Researcher: The target is a transcription regulator PadR N-terminal domain-containing protein from Bacillota.

Target sequence: MARAKFQTLTEQMFYILLCLRTECCGTDVMEQVRQLTRDRVTVGPGTLYSLLDSFLQAGMIRETRVEGRKRSYLITEAGQKALEEEYRRLQILTADYEACTGERRRLE

Starting nanobody: QVQLQESGGGLVQPGGSLRLSCAASGFFFNIFEMSWVRQAPGEGREWVSSISSLGTTTYYADSVKGRFTIARDNVKNTLYLLMDSLKSDDTAVYYCARLYSGTGEIDSWGQGTQVTVSS

Here is the predicted structure of the unmutated complex.
């Protein structure tokens, strides 16, 4: 059973789940994360498959098809919820920073 | 190589309509927010409209809201702009643009397609 998976997501975890909002295979996920972030975030094959396995065990993604050695994945409702909770956490974090430092942009 | 190719521009009378298309290749189109940006002669570039990666959310500049419709087809890797009720102020070169998700900055542009609204 999962335990700490819902506390926070690493940047790699966040972007992998974002990309898995559409069905794709592991090699395409790595390339999508690279393209989306313009190489700011990269995920090597070992790390990727370890994270995918963790997400599968936690029920955050599901395997959708197997074509020989190629496996495809898609985010579940639980994975989508974890993404949304992390997004909200990050919004709160940036708001706290702004309040403490006086970085007030727009109040609308 | 990221490639964006706009088409569908032309000369129309005020009140007319045009449909612009942008063929995208060389990248995973479905993960990027896309935008239309225009540039009139002698002016800076003006943001016109944006659409989220999966097409679920659209945004419009006040100057075009209610007259223009942005759409995308992630199967065909194509971005569209349906322009209705065209005015002379809409005369510009229209560019298809890919946005960098982290900052919302434009990281890739097409060659542009000319739209001219004139009687």
């Amino acid at each position: 059973m999962a335990r700490a998976k819902f506390q926070t997501l690493t940047e790699q975890m966040f972007y992998i789940l974002l990309c898995l909002r559409t069905e794709c295979c592991g090699t395409d996920v790595m390339e999508q994360v690279r393209q989306l972030t313009r190489d700011r975030v990269t995920v090597g094959p070992g790390t990727l498959y370890s994270l995918l396995d963790s997400f599968l065990q936690a029920g955050m993604i599901r395997e959708t098809r197997v074509e020989g050695r190629k496996r495809s994945y898609l985010i579940t409702e639980a994975g989508q919820k974890a993404l949304e909770e992390e997004y909200r956490r990050l919004q709160i974090l940036t708001a706290d920073y702004e309040a403490c430092t006086g970085e007030r942009r727009r109040l609308e | 190589q990221v490639q964006l190719q706009e088409s569908g521009g032309g000369l129309v009378q005020p009140g007319g309509s045009l449909r612009l298309s942008c063929a995208a290749s060389g990248f995973f189109f479905n993960i990027f927010e896309m935008s239309w940006v225009r540039q009139a002669p002698g002016e800076g570039r003006e943001w016109v409209s944006s659409i989220s990666s999966l097409g679920t959310t659209t945004y419009y500049a006040d100057s075009v809201k209610g007259r223009f419709t942005i759409a995308r087809d992630n199967v065909k890797n194509t971005l569209y702009l349906l322009m209705d009720s065209l005015k002379s102020d809409d005369t510009a070169v229209y560019y298809c643009a890919r946005l960098y998700s982290g900052t919302g900055e434009i990281d890739s542009w097409g060659q542009g397609t000319q739209v001219t609204v004139s009687s």

Modeller: All structures and binding effects here are computed rather than measured, so they may be mistaken.

Researcher: Numbering each chain sequentially, what does L99E do in the binder's CDR3 loop?

Modeller: Leu99 has no stable contact with the target. The change is predicted to impair binding severely, so leucine stays. The mutant has no reliable placement on the target, possibly because a charge here disturbs the loop's own packing.

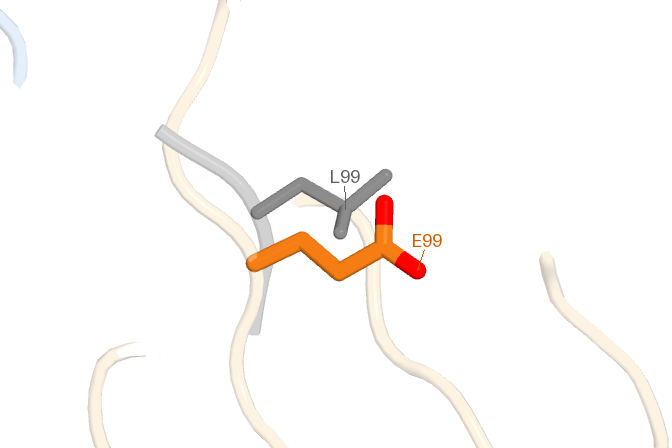
L99E, with the old side chain gray and the new one orange; target residues, blue in close-ups, are too distant to appear here. Dashes in these pictures mark polar contacts in a single prediction; the description keeps to bonds found in a majority of the models.

Researcher: What about N30H in CDR1?

Modeller: Asn30 hydrogen-bonds to the target's Thr22. Histidine is predicted to improve binding, and it enters the working design. It keeps that bond and also rests against Thr22, so the ring probably adds contact surface without sacrificing the polar interaction.

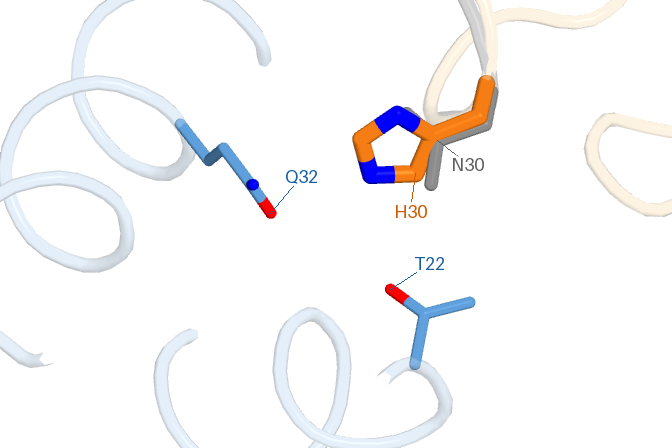
N30H beside target Thr22 and Gln32.

Researcher: How does Y100E fare in CDR3?

Modeller: Tyr100 lies against target Thr37 and Arg38 and hydrogen-bonds to the Thr37 backbone. This change is predicted to impair binding and is dropped. Glu100 touches Arg38 and forms a salt bridge with it, but loses Thr37. Elsewhere, binder Ser101 meets target Leu36, while binder Phe28 leaves target Asp28. The charge pair apparently cannot replace tyrosine's ring and hydroxyl.

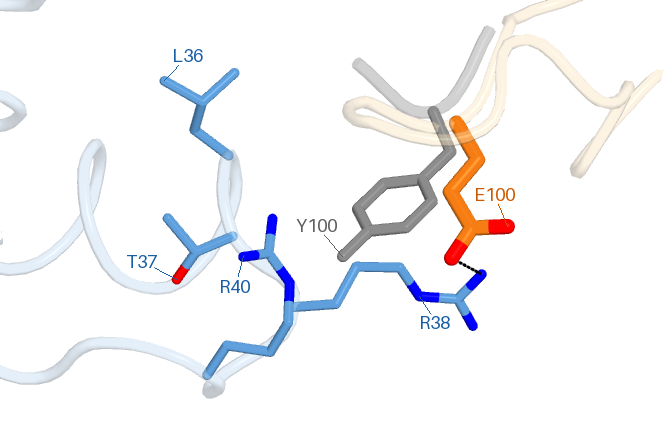
Y100E with target Leu36, Thr37, Arg38 and Arg40.

Researcher: And F28M in CDR1?

Modeller: Phe28 covers Asp28, Glu31, Gln32 and Gln35 on a target helix, and its backbone hydrogen-bonds to Gln35. Methionine is predicted to impair binding greatly, so Phe28 remains. No dependable bound arrangement emerges, which suggests that a flexible hydrophobic chain is a poor substitute for the flat ring.

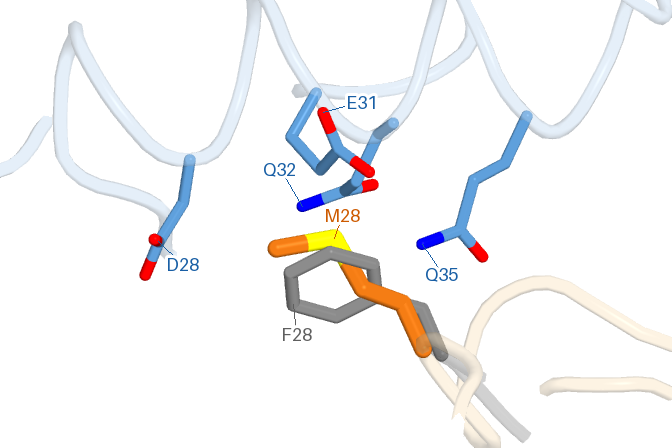
F28M with target Asp28, Glu31, Gln32 and Gln35.

Researcher: What happens with T56E in CDR2?

Modeller: Thr56 makes no consistent contact with the target. Glutamate here is predicted to improve binding and joins His30 in the working design. It forms a salt bridge with target Arg21, and binder Tyr100 gains a hydrogen bond to target Arg40. The longer, acidic side chain likely helps by reaching a positive charge that threonine cannot.

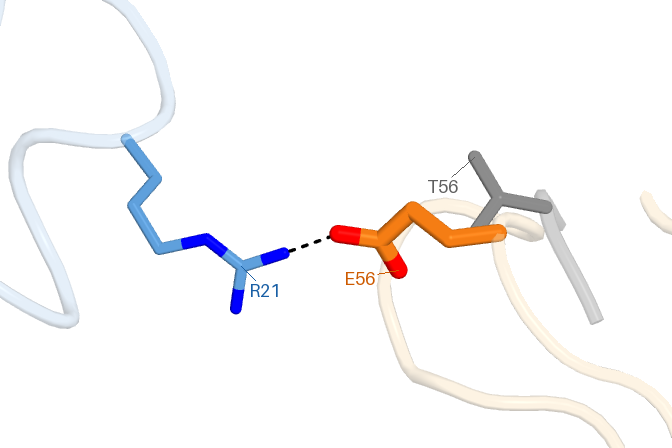
T56E beside target Arg21.

Researcher: And next door, T57K?

Modeller: Thr57 has no regular partner on the target. Predicted binding is essentially unchanged, and the working design keeps threonine. Lysine finds no partner either, which probably explains the indifference.

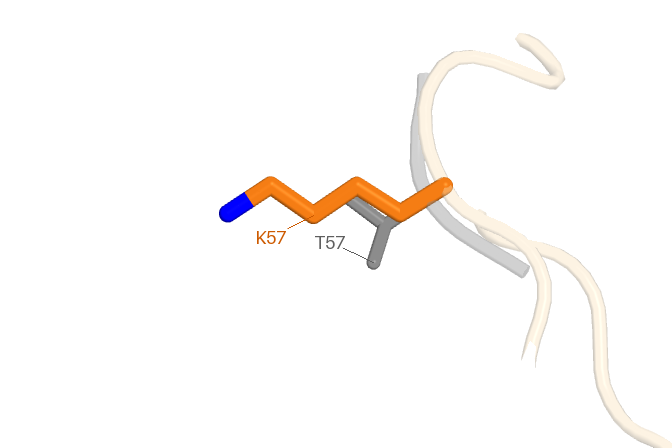
T57K, with no target residue near enough to show.

Researcher: What does S101A do in CDR3?

Modeller: Ser101 lacks a persistent target contact in the working design. Alanine is predicted to leave binding about the same and is not adopted. Its methyl group does meet target Leu36, but so small a contact seems to add little.

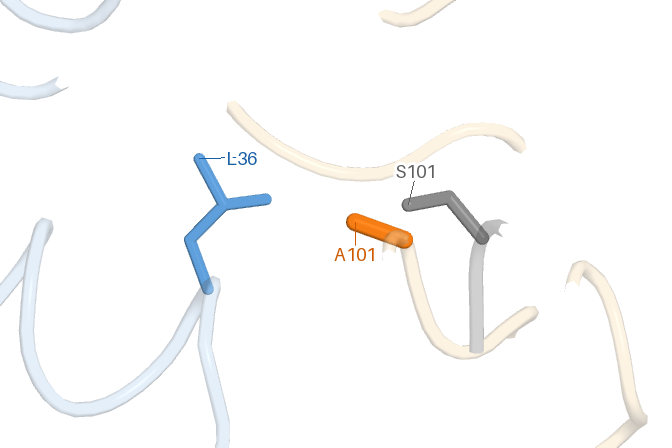
S101A beside target Leu36.

Researcher: How about I106Y, in the same loop?

Modeller: Ile106 does not consistently touch the target. The change is predicted to improve binding, so the working design now carries N30H+T56E+I106Y. Tyr106 makes no lasting target contact either, leaving the gain unexplained by contacts. An effect on the shape of CDR3 is one possibility.

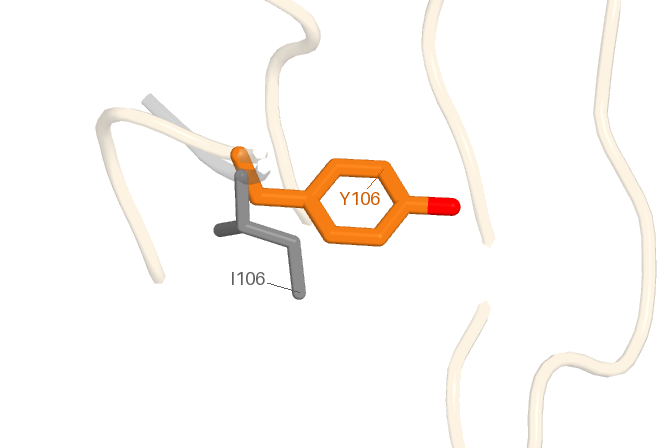
I106Y, with no target residue near enough to show.

Researcher: What comes of L54W in CDR2?

Modeller: Leu54 sits against target Arg21 and Thr22. Tryptophan is predicted to impair binding sharply, and leucine is retained. Trp54 touches only Arg21, and binder His30 loses its hydrogen bond to Thr22. The bulky ring probably fits poorly where these two binder residues converge.

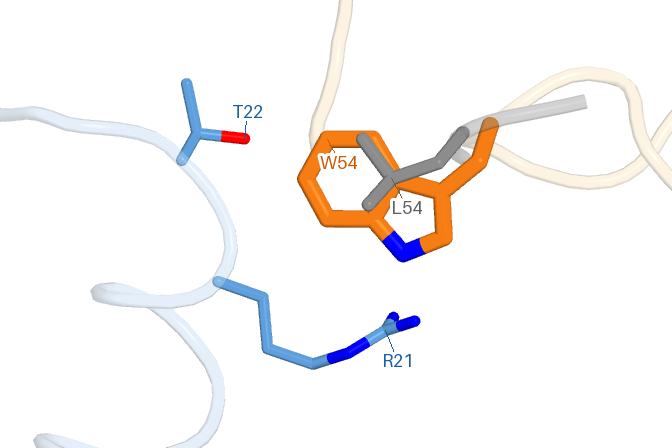
L54W with target Arg21 and Thr22.

Researcher: And F27H in CDR1?

Modeller: Phe27 only grazes target Gln35. The change is predicted to impair binding heavily and is set aside. His27 has no stable target contact, and neighbouring Phe28 loses its backbone hydrogen bond to target Gln35. Phe27 may therefore serve mainly to hold the loop in position.

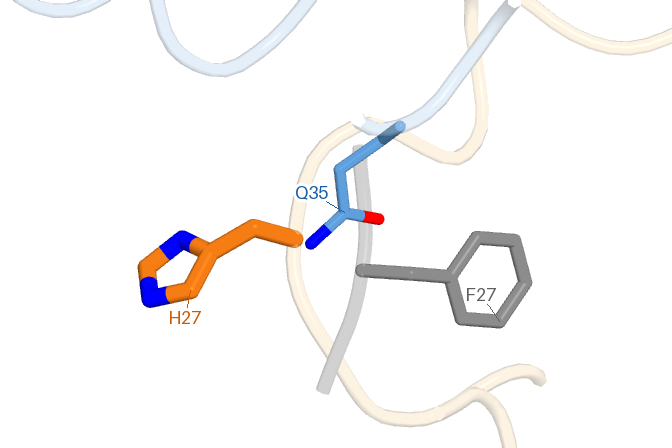
F27H beside target Gln35.

Researcher: What about I31T, further along CDR1?

Modeller: Ile31 nestles against target Gln32 and Leu36. Threonine is predicted to impair binding strongly, so isoleucine stays. Thr31 still touches Leu36, but trades packing against Gln32 for a hydrogen bond to it. That bond likely fails to repay the lost hydrophobic surface, since polar groups must give up water to pair.

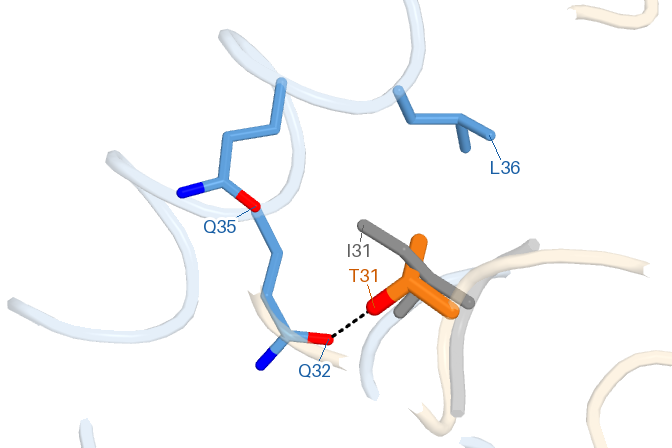
I31T with target Gln32, Gln35 and Leu36.

Researcher: How does D107I fare in CDR3?

Modeller: Asp107 forms a salt bridge with target Arg38. This change is predicted to impair binding and is not kept. Ile107 leans on Arg38, while binder Glu105 takes up a salt bridge with that arginine. The substitute pairing apparently does not compensate, so the placement of the negative charge seems to matter.

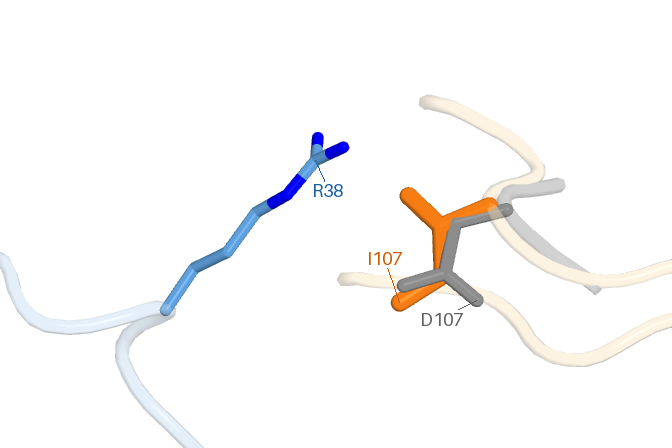
D107I beside target Arg38.

Researcher: What does F27Y do?

Modeller: Phe27 has just its faint contact with target Gln35. Tyrosine is predicted to make no appreciable difference to binding, and the working design keeps phenylalanine. Tyr27 brushes Gln35 in the same way. A six-membered aromatic ring may support the loop in a way that the smaller, more polar histidine cannot.

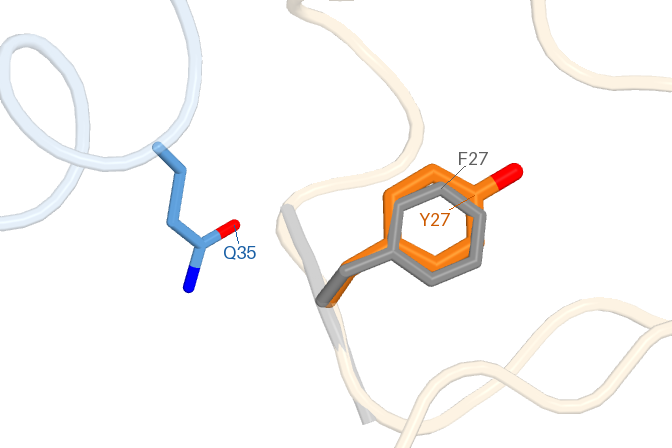
F27Y beside target Gln35.

Researcher: And Y100E, now that the working design includes Glu56 and Tyr106?

Modeller: Tyr100 still contacts target Thr37 and Arg38 and bonds to the Thr37 backbone. Here glutamate is predicted to impair binding severely, so tyrosine remains. As before, Glu100 pairs with Arg38 and gives up Thr37, binder Ser101 reaches target Leu36, and binder Phe28 parts from target Asp28. Losing Thr37 is again a likely cost, though the contacts do not explain why the penalty is larger.

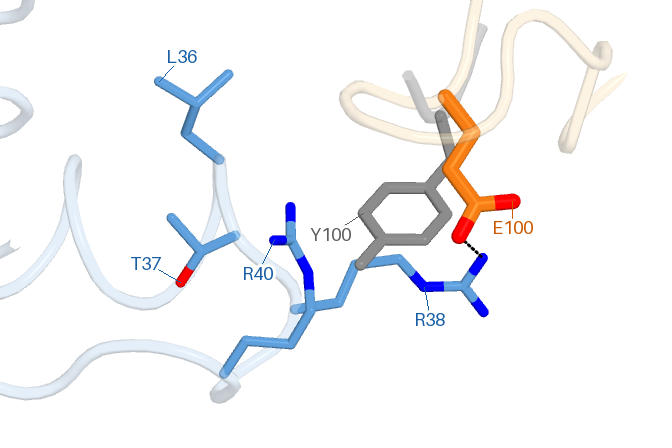
Y100E in the updated design, with target Leu36, Thr37, Arg38 and Arg40.

Researcher: What happens with D107F?

Modeller: Asp107 has its charge pairing with target Arg38. Phenylalanine is predicted to impair binding and is left out. The ring lies against Arg38, and binder Tyr100 loses its hydrogen bond to the target's Thr37 backbone. Together with the isoleucine mutant, this suggests that nonpolar contact is worth less here than a salt bridge.

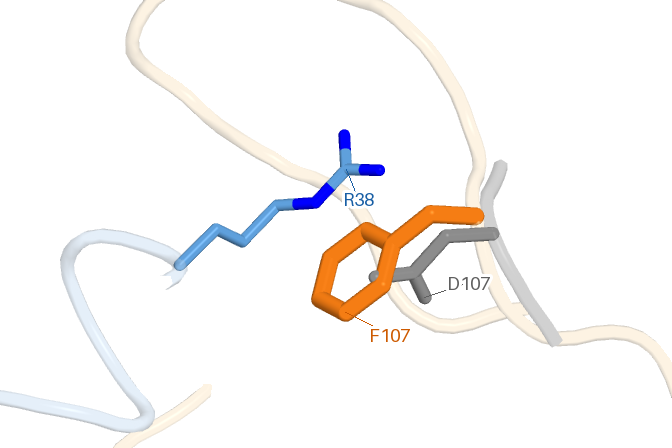
D107F beside target Arg38.

Researcher: How about F32Y in CDR1?

Modeller: Phe32 rests on target Gln35 and Leu36. Adding the hydroxyl is predicted to impair binding greatly, so Phe32 is kept. Tyr32 touches and hydrogen-bonds to Gln35 but leaves Leu36, and binder Phe28 loses its packing against target Asp28 and Gln35. Accommodating the hydroxyl probably shifts CDR1 on the helix.

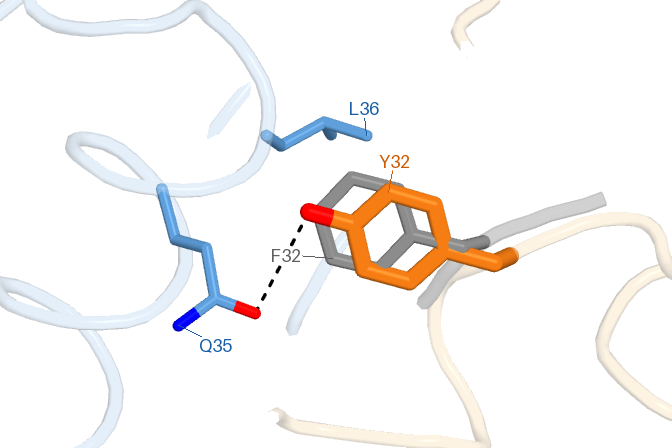
F32Y with target Gln35 and Leu36.

Researcher: What does F28H do?

Modeller: Phe28 spans target Asp28, Glu31, Gln32 and Gln35. Histidine is predicted to impair binding drastically and is not carried forward. It preserves the Gln32 and Gln35 contacts, including the backbone hydrogen bond, but misses Asp28 and Glu31. A smaller, polar ring seems unable to cover this stretch of helix.

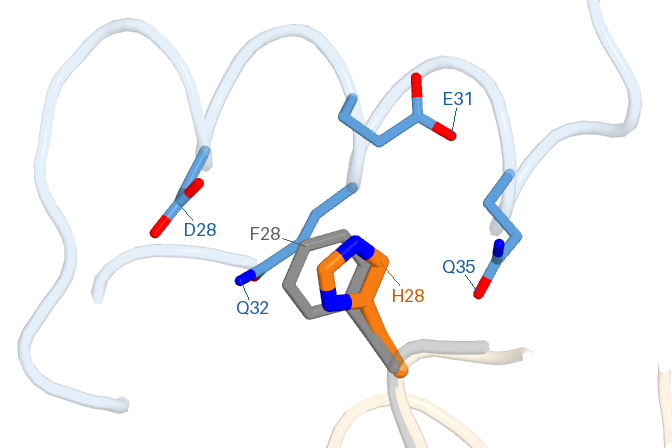
F28H with target Asp28, Glu31, Gln32 and Gln35.

Researcher: And F28N?

Modeller: Phe28 starts from the same helix contacts and backbone bond to target Gln35. Asparagine is predicted to impair binding severely, leaving the working design as it is. Asn28 retains the contacts with target Gln32 and Gln35 and adds a hydrogen bond to Gln35, yet loses Asp28 and Glu31. All three replacements point to a need for a broad, rigid, nonpolar face.

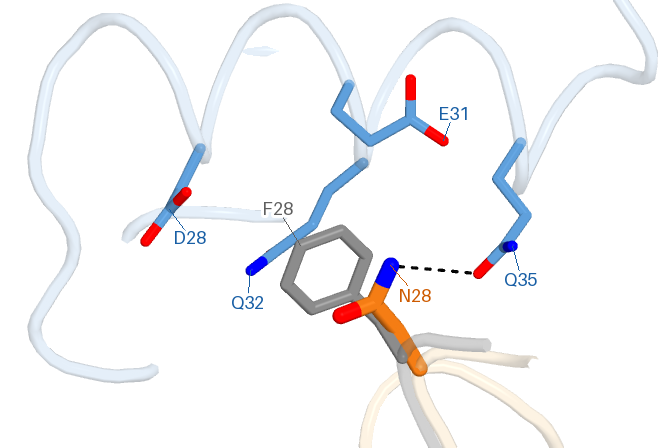
F28N with target Asp28, Glu31, Gln32 and Gln35.

Researcher: Which design comes out best overall?

Modeller: The one carrying N30H+T56E+I106Y. Together these changes are predicted to improve binding greatly over the start, with moderate confidence in the modelled interface.

Final sequence: QVQLQESGGGLVQPGGSLRLSCAASGFFFHIFEMSWVRQAPGEGREWVSSISSLGETTYYADSVKGRFTIARDNVKNTLYLLMDSLKSDDTAVYYCARLYSGTGEYDSWGQGTQVTVSS

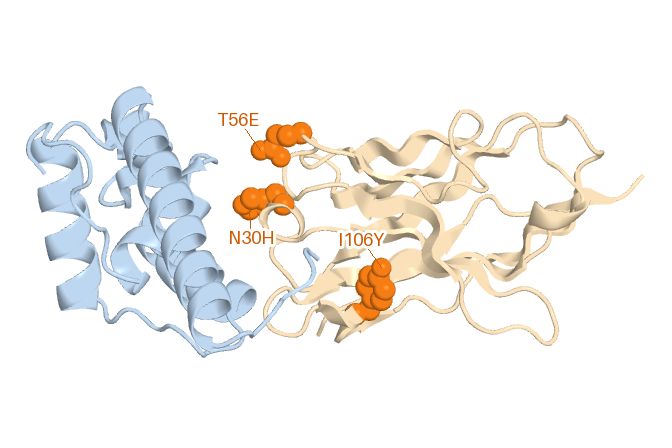
The whole final complex, with the target pale blue, the binder pale orange and the side chains changed by N30H+T56E+I106Y as orange spheres.

Researcher: What does this target want from a binder?

Modeller: The predictions favor nonpolar side chains against the target helix from Asp28 to Leu36, supplied by binder Phe28, Ile31 and Phe32, with phenylalanine or tyrosine beside them at position 27. Around target Arg21 and Thr22, they favor binder His30 for packing and hydrogen bonding, Ser53 for a hydrogen bond to Arg21, a moderately sized Leu54 and an acidic Glu56. At target Thr37 and Arg38, they favor the binder's aromatic, hydrogen-bonding Tyr100 and acidic Asp107. Binder Leu99 and Tyr106 are preferred too, presumably for indirect reasons.

In the binder, the predictions argue against glutamate at 99 or 100, tryptophan's bulk at 54, histidine at 27 and hydrophobic replacements at 107. They also disfavor a flexible chain at 28 and more polar side chains at 28, 31 or 32. In these mutants, a new hydrogen bond or salt bridge is expected to help only when the existing packing survives.